Nanobody design against a LysR substrate binding domain-containing protein

The target is a LysR substrate binding domain-containing protein from Betaproteobacteria.

Target sequence: MLISAFDHTSEHAMELRQLRYFIRVVELGSMGRAAVDLGVVTSALSQQISRLEGELSTRLLQRTTTGVVPTDAGLAFWHQAQLALRHVDEAARAAQHARMSGHVSVGFAPSTASVLALTFMSGLRARYPDIRLHLVESLSGNLATMLNARQLDLATCAVAGSASENINY

Starting nanobody (VHH), numbered sequentially along the chain: EVQLVESGGGVVQPGGSLRLSCAASGFTIDDYVMSWVRQAPGKGPEWVSSIIGGSGVTMYADSVKGRFTISRDNSKNTLYLQMNSLRPEDTALYYCAKDGKYGGYYDRSSQGTLVTVSS

Backbone model:
Amino acid sequence: MLISAFDHTSEHAMELRQLRYFIRVVELGSMGRAAVDLGVVTSALSQQISRLEGELSTRLLQRTTTGVVPTDAGLAFWHQAQLALRHVDEAARAAQHARMSGHVSVGFAPSTASVLALTFMSGLRARYPDIRLHLVESLSGNLATMLNARQLDLATCAVAGSASENINY
Amino acid sequence: EVQLVESGGGVVQPGGSLRLSCAASGFTIDDYVMSWVRQAPGKGPEWVSSIIGGSGVTMYADSVKGRFTISRDNSKNTLYLQMNSLRPEDTALYYCAKDGKYGGYYDRSSQGTLVTVSS
């Protein structure tokens, strides 16, 4: 098997930083304003844009009297670069949403169960459809004991038919 | 805090015109991509038009090119959509949206104003 020096001199693939830099330059219409916004020196920003243009073998930006605008290729790339960054954000959200799909146990006192349970279940499942709900109806004193023993995540207390009261660890 | 408040919707006959406005606060529209998006009953959101804040470059969906014009007034921090030659298929809830930095997903949008084009 051969390992060539050309393989080791190959530039790596486009970086998300380069996409962010390019998009911000387009958004602000100015290399200088974008450098300030990004917290980098203008020469570093320009160098990253030049590397991106070199990798793509095309100009993405063109100068105007007041700053820069995208070329036709730059506008096409800008649209796709935005989609790429959106998919990265969606991947992060998908991982976080999977963590939210756990089990939740909720205790209701008898005086509040018929009034609150349906509304609470509907609201919670609308917001977090993957969460499994376990409803426990018990006396307020026993609910407090179960909550302290970590047998419930939430509990309501019946105080003259009052609203729910959350006790968390 | 970012807020977007739109106005200008209504009922109009085919071939008519409307001008939508979207007043922004909490940010400078000059620094972001601003968009108009519409949603017809029973359909998903459809991108209509965008303006790149810094350069003023505009873009349009093919379905509205030549009929709609996006613009802004930076002194009022307000985005506009001039809609001419309206068709029944333009009937939708129209809202303006601000992208996040780096072309992120629409991170703020207005509640929407209904445009009805009825024959």

All structures and effects on binding described here are computed predictions, not laboratory measurements.

Round 1 makes Y106I and R108S in the nanobody, and the predicted verdict on binding is strongly favorable. The starting design cannot be placed reliably on the target, whereas the variant settles into a defined pose. Neither I106 nor S108 keeps a consistent contact with the target, so the contacts do not explain the gain, and neither edit can be credited alone. Both are kept in the parent sequence, the best design so far, on which each new round builds.

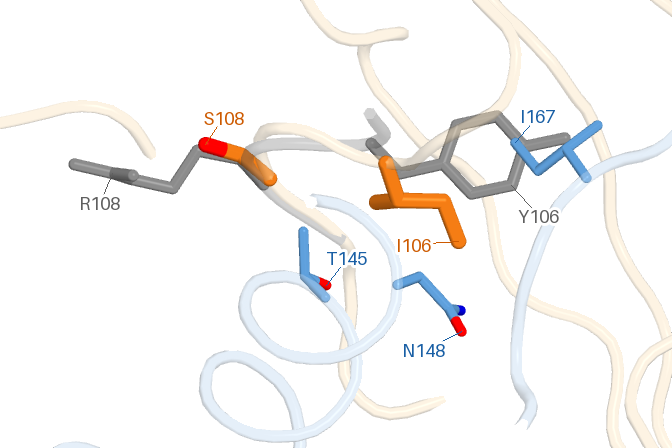
Y106I and R108S with target T145, N148 and I167, showing old side chains in gray, new ones in orange and target residues in blue. In every panel, a dashed line is a polar contact in that particular model; the description keeps to bonds found in a majority of the models.

Round 2 combines G104L with the reversion I106Y, and the variant is predicted to associate less readily than the parent sequence. Binder G104 only grazes target R86, while L104 rests against L85 and R86 and makes a backbone hydrogen bond to R86. Position 106 has no lasting contact either way. The pose shifts, however, and binder V57 loses its packing against target P70, so the local gain may come at a cost elsewhere. Neither edit is kept.

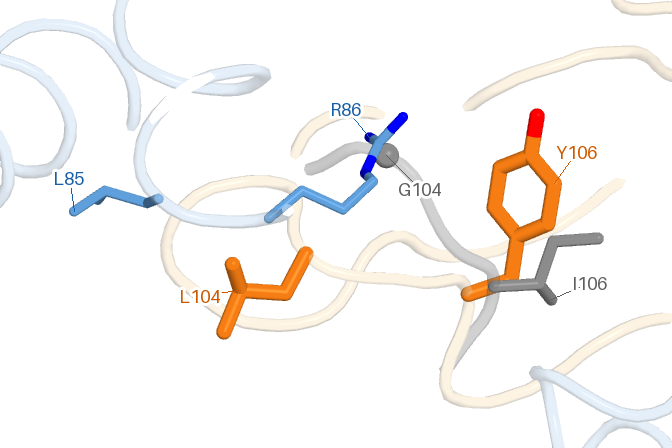
G104L and I106Y with target L85 and R86.

Round 3 tries S55K with G103N, and predicted affinity falls far below that of the parent sequence. Binder S55 had packed against target V69, and G103 had brushed target Q82. The variant has no reliable pose. A long, charged lysine may suit the nonpolar valine poorly, or position 103 may need the flexibility of glycine, but the pair does not separate these explanations. Both edits are dropped.

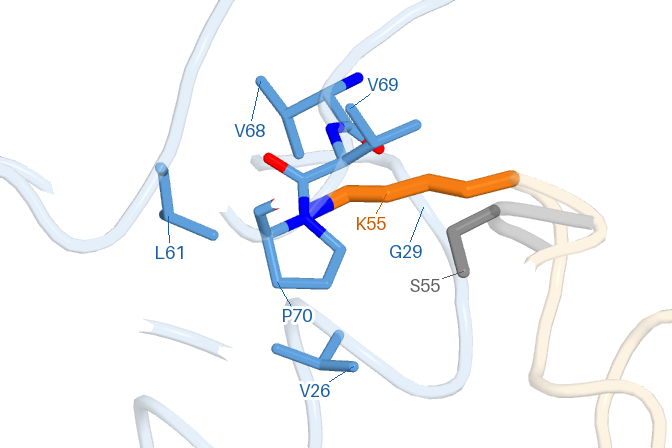
S55K with target V26, G29, V68, V69 and P70.

Round 4 pairs M59F with I106M, and the computed change in binding is a large decrease. In the parent sequence, M59 lies against target W78 and I106 has no regular partner. With both replaced, the binder cannot be placed with confidence. A rigid phenyl ring may fit against the tryptophan less easily than flexible methionine, although an indirect effect of I106M is also possible. The parent sequence stays as it is.

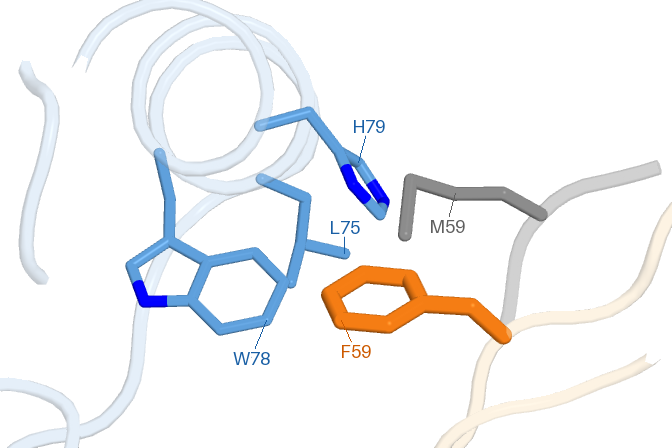
M59F with target L75, W78 and H79.

Round 5 introduces D31E and D107N, and the modelled verdict is strongly unfavorable. Binder E31 does what D31 did, making a backbone hydrogen bond to target R24, packing against L28 and forming a salt bridge with R33. Binder position 107 has no persistent contact before or after. The pose moves, though, bringing binder D99 close to target E27, and repulsion between these acidic groups may contribute to the loss. The pair is discarded.

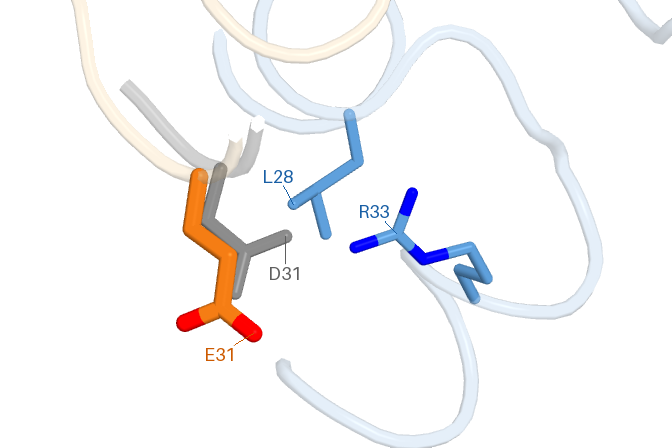
D31E with target L28 and R33.

Round 6 makes G54Q and Y102M, giving a variant expected to associate far less readily than the parent sequence. The backbone of binder G54 had been hydrogen bonded to that of target E27, while Y102 had packed against target I23 and made a backbone hydrogen bond to Q82. No dependable pose remains. Crowding of the close backbone approach and loss of the aromatic ring are both plausible causes, and neither edit is carried forward.

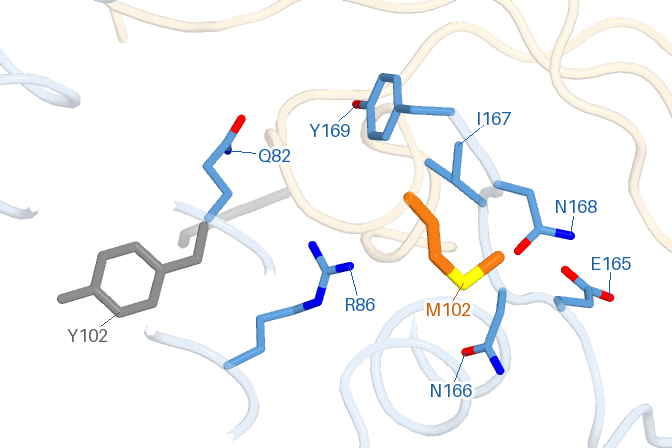
Y102M with target Q82, R86 and E165 through Y169.

Round 7 tests S108G alone, and predicted affinity is greatly diminished relative to the parent sequence. Binder S108 has no sustained contact with the target, yet the glycine variant loses its defined pose. The contacts do not explain this. Serine may help hold the nearby binding loop in shape, which would also fit the gain in round 1, when it replaced arginine. S108 stays.

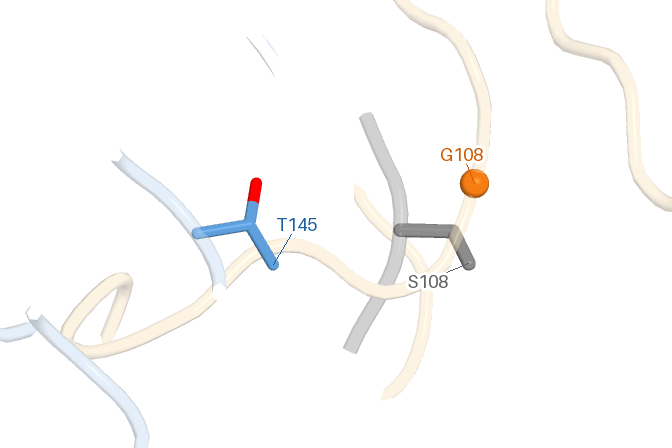
S108G with target T145.

Round 8 combines I52L with I106Y, and the predicted change in binding is a steep decrease. Binder I52 had nestled against target V26 and W78, with I106 making no stable contact, and the variant finds no convincing placement. Leucine is about as hydrophobic as isoleucine but branches farther from the backbone, so shape may matter on this patch. I106Y also appeared in the setback of round 2 and could share the responsibility. Both edits are dropped.

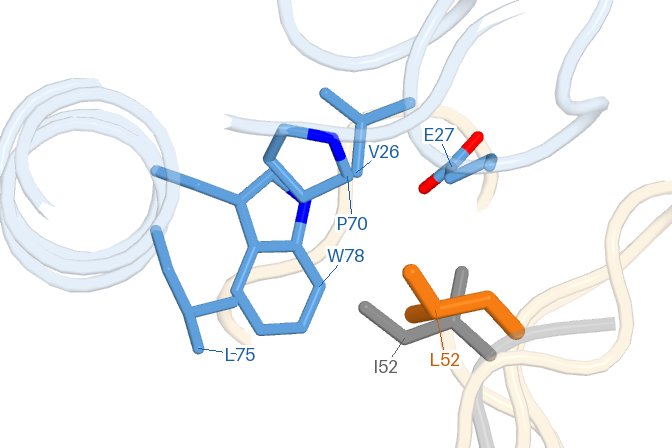
I52L with target V26, E27, P70, L75 and W78.

Round 9 makes the single edit V33I, and the computed verdict on binding is strongly unfavorable. Binder V33 sits against target W78, and with isoleucine there the pose becomes uncertain. The edit adds just one carbon and preserves the nonpolar chemistry, which suggests that there is little spare room beside the tryptophan. The parent sequence keeps V33.

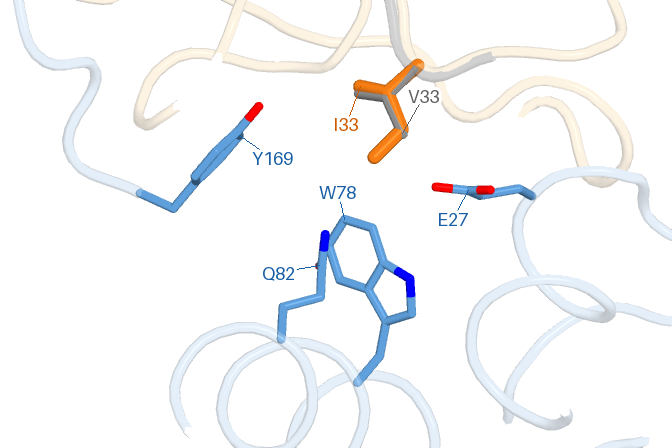
V33I with target E27, W78, Q82 and Y169.

Round 10 tries S55T, and the variant is predicted to associate much less readily than the parent sequence. Binder S55 packs against target V69, whereas the threonine variant has no trustworthy pose. Threonine retains the hydroxyl but adds a methyl group close to the backbone. Together with the lysine of round 3, this suggests that the position has room only for a small side chain. S55 is retained.

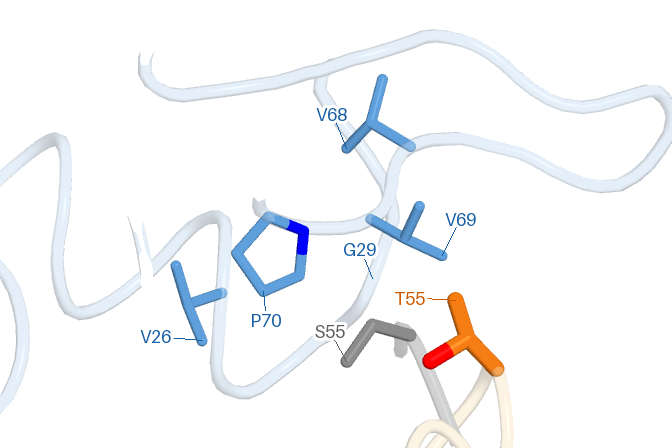
S55T with target V26, G29, V68, V69 and P70.

Round 11 introduces G54N, and modelled affinity drops far below that of the parent sequence. Binder G54 makes a backbone-to-backbone hydrogen bond with target E27, and the variant cannot be placed reliably. Glycine permits close approaches and backbone angles that are difficult for most residues. A need for either would fit both this result and the glutamine of round 6. The edit is not kept.

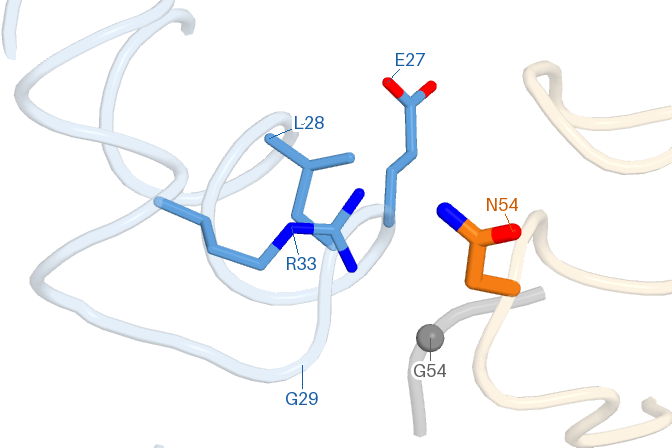
G54N with target E27, L28, G29 and R33.

Round 12 tests D31E alone, and the predicted change in binding is an increase. Binder E31 keeps the backbone hydrogen bond to target R24 and the packing against L28, but gives up the salt bridge with R33. The pose adjusts, and binder V57 gains packing against target L75, so the benefit may come from how the whole binder is seated. Round 5 made the same edit on the same parent sequence, which points to D107N, alone or in combination, as the source of that loss. D31E joins the parent sequence.

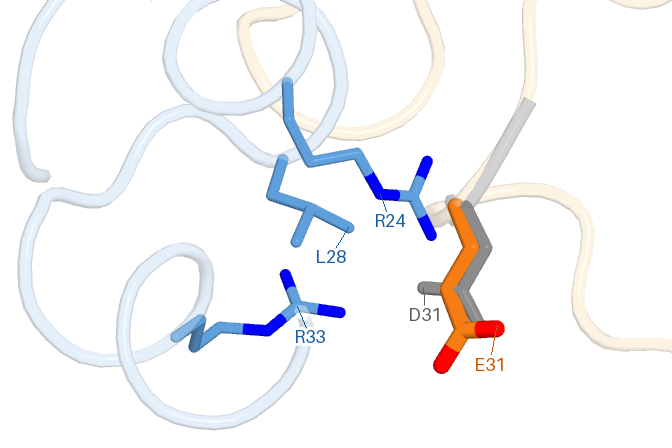
D31E with target R24, L28 and R33.

Round 13 makes G103R, and the predicted verdict is strongly unfavorable. Binder G103 had a backbone hydrogen bond to target R86. R103 instead packs against target H79 and Q82, with a hydrogen bond to H79 and a backbone hydrogen bond to Q82. As the pose shifts, binder Y102 gains packing against target D89, but binder S55 loses its hydrogen bond to the backbone of target V26, and binder V57 leaves target P70 and L75. The bulky arginine seems to win its contacts by displacing the binder. G103 stays.

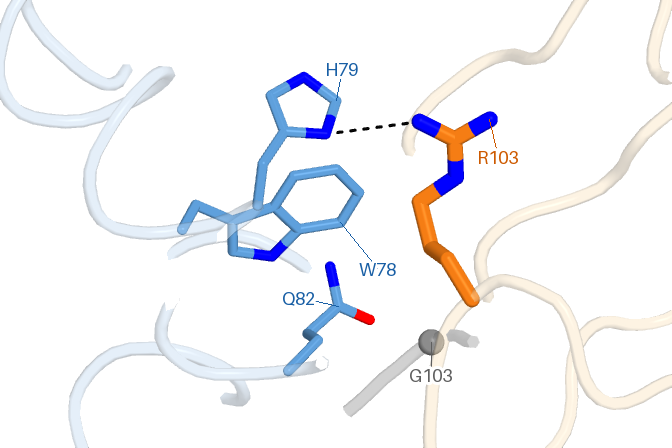
G103R with target W78, H79 and Q82.

Round 14 tries G100A, and the variant is expected to associate more readily than the parent sequence. Binder G100 had no consistent contact, and A100 only skims target E27. In the shifted pose, neighboring K101 forms a salt bridge with target D37 and packs against target R24, despite the nearby positive charge. Alanine may steady the loop in a shape that presents this lysine. The S55 and V57 contacts lost in round 13 are lost here too, so their loss alone is unlikely to explain that setback. A100 is carried forward.

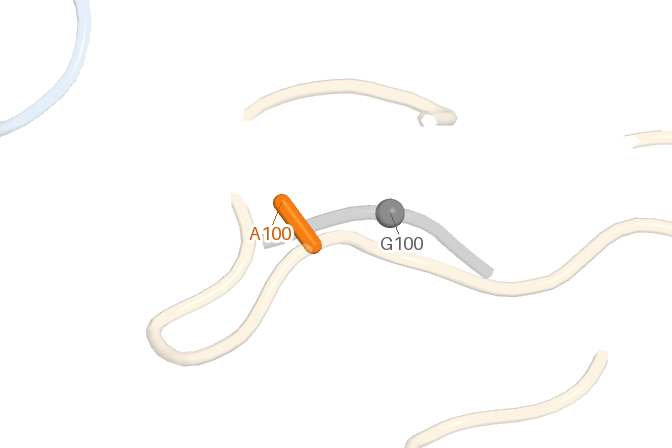
G100A, with no target residue close enough to be drawn.

Round 15 pairs D30E with G54N, and predicted affinity is sharply diminished relative to the parent sequence. Binder D30 had formed a salt bridge with target R33, and G54 had its backbone hydrogen bond with target E27. The variant has no well-defined pose. G54N was enough to cause such a loss in round 11, so this says little about D30E. Neither edit is kept.

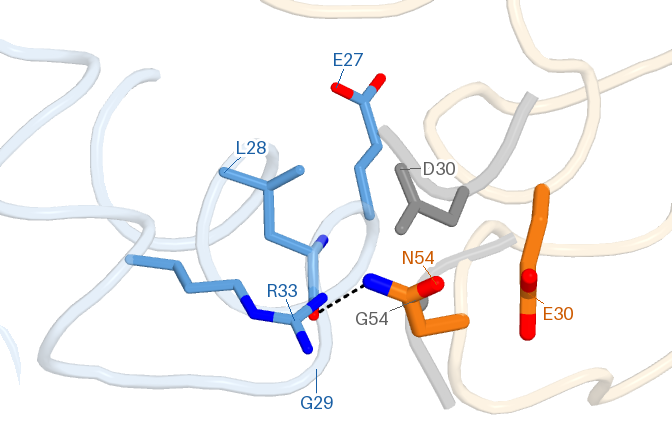
G54N and D30E with target E27, L28, G29 and R33.

The best design overall carries D31E, G100A, Y106I and R108S. It is predicted to bind far better than the starting nanobody, with moderate confidence in the modelled interface.

Final sequence: EVQLVESGGGVVQPGGSLRLSCAASGFTIDEYVMSWVRQAPGKGPEWVSSIIGGSGVTMYADSVKGRFTISRDNSKNTLYLQMNSLRPEDTALYYCAKDAKYGGYIDSSSQGTLVTVSS

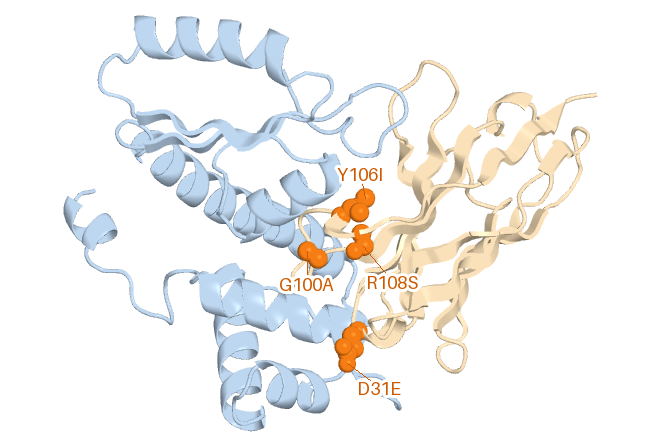
The whole final complex, with the target in pale blue, the binder in pale orange and the side chains that differ from the start as orange spheres.

Against this target, the predictions favor closely fitted nonpolar side chains around target W78, supplied by binder V33, I52 and M59. I52 also meets target V26 and E27, and binder V57 rests on target V69. They favor complementary charges as well, with acidic binder D30 facing target R33 and basic binder K101 facing target D37. Glutamate is preferred to aspartate at binder position 31, where it lies against target L28, and aromatic binder Y102 covers target R20, I23 and R24.

The predictions also favor small residues where the binder's loops meet the target. These are glycine at 54 and 103, with backbone hydrogen bonds to target E27, glycine at 104, with one to target R86, serine at 55 and alanine at 100. Binder I106, D107 and S108 are worth keeping despite their lack of direct contact, though only S108 is tested alone. The clearest thing to avoid is added bulk at binder positions 33, 54, 55 and 103. At 33 and 55, even one extra carbon sharply weakens predicted binding.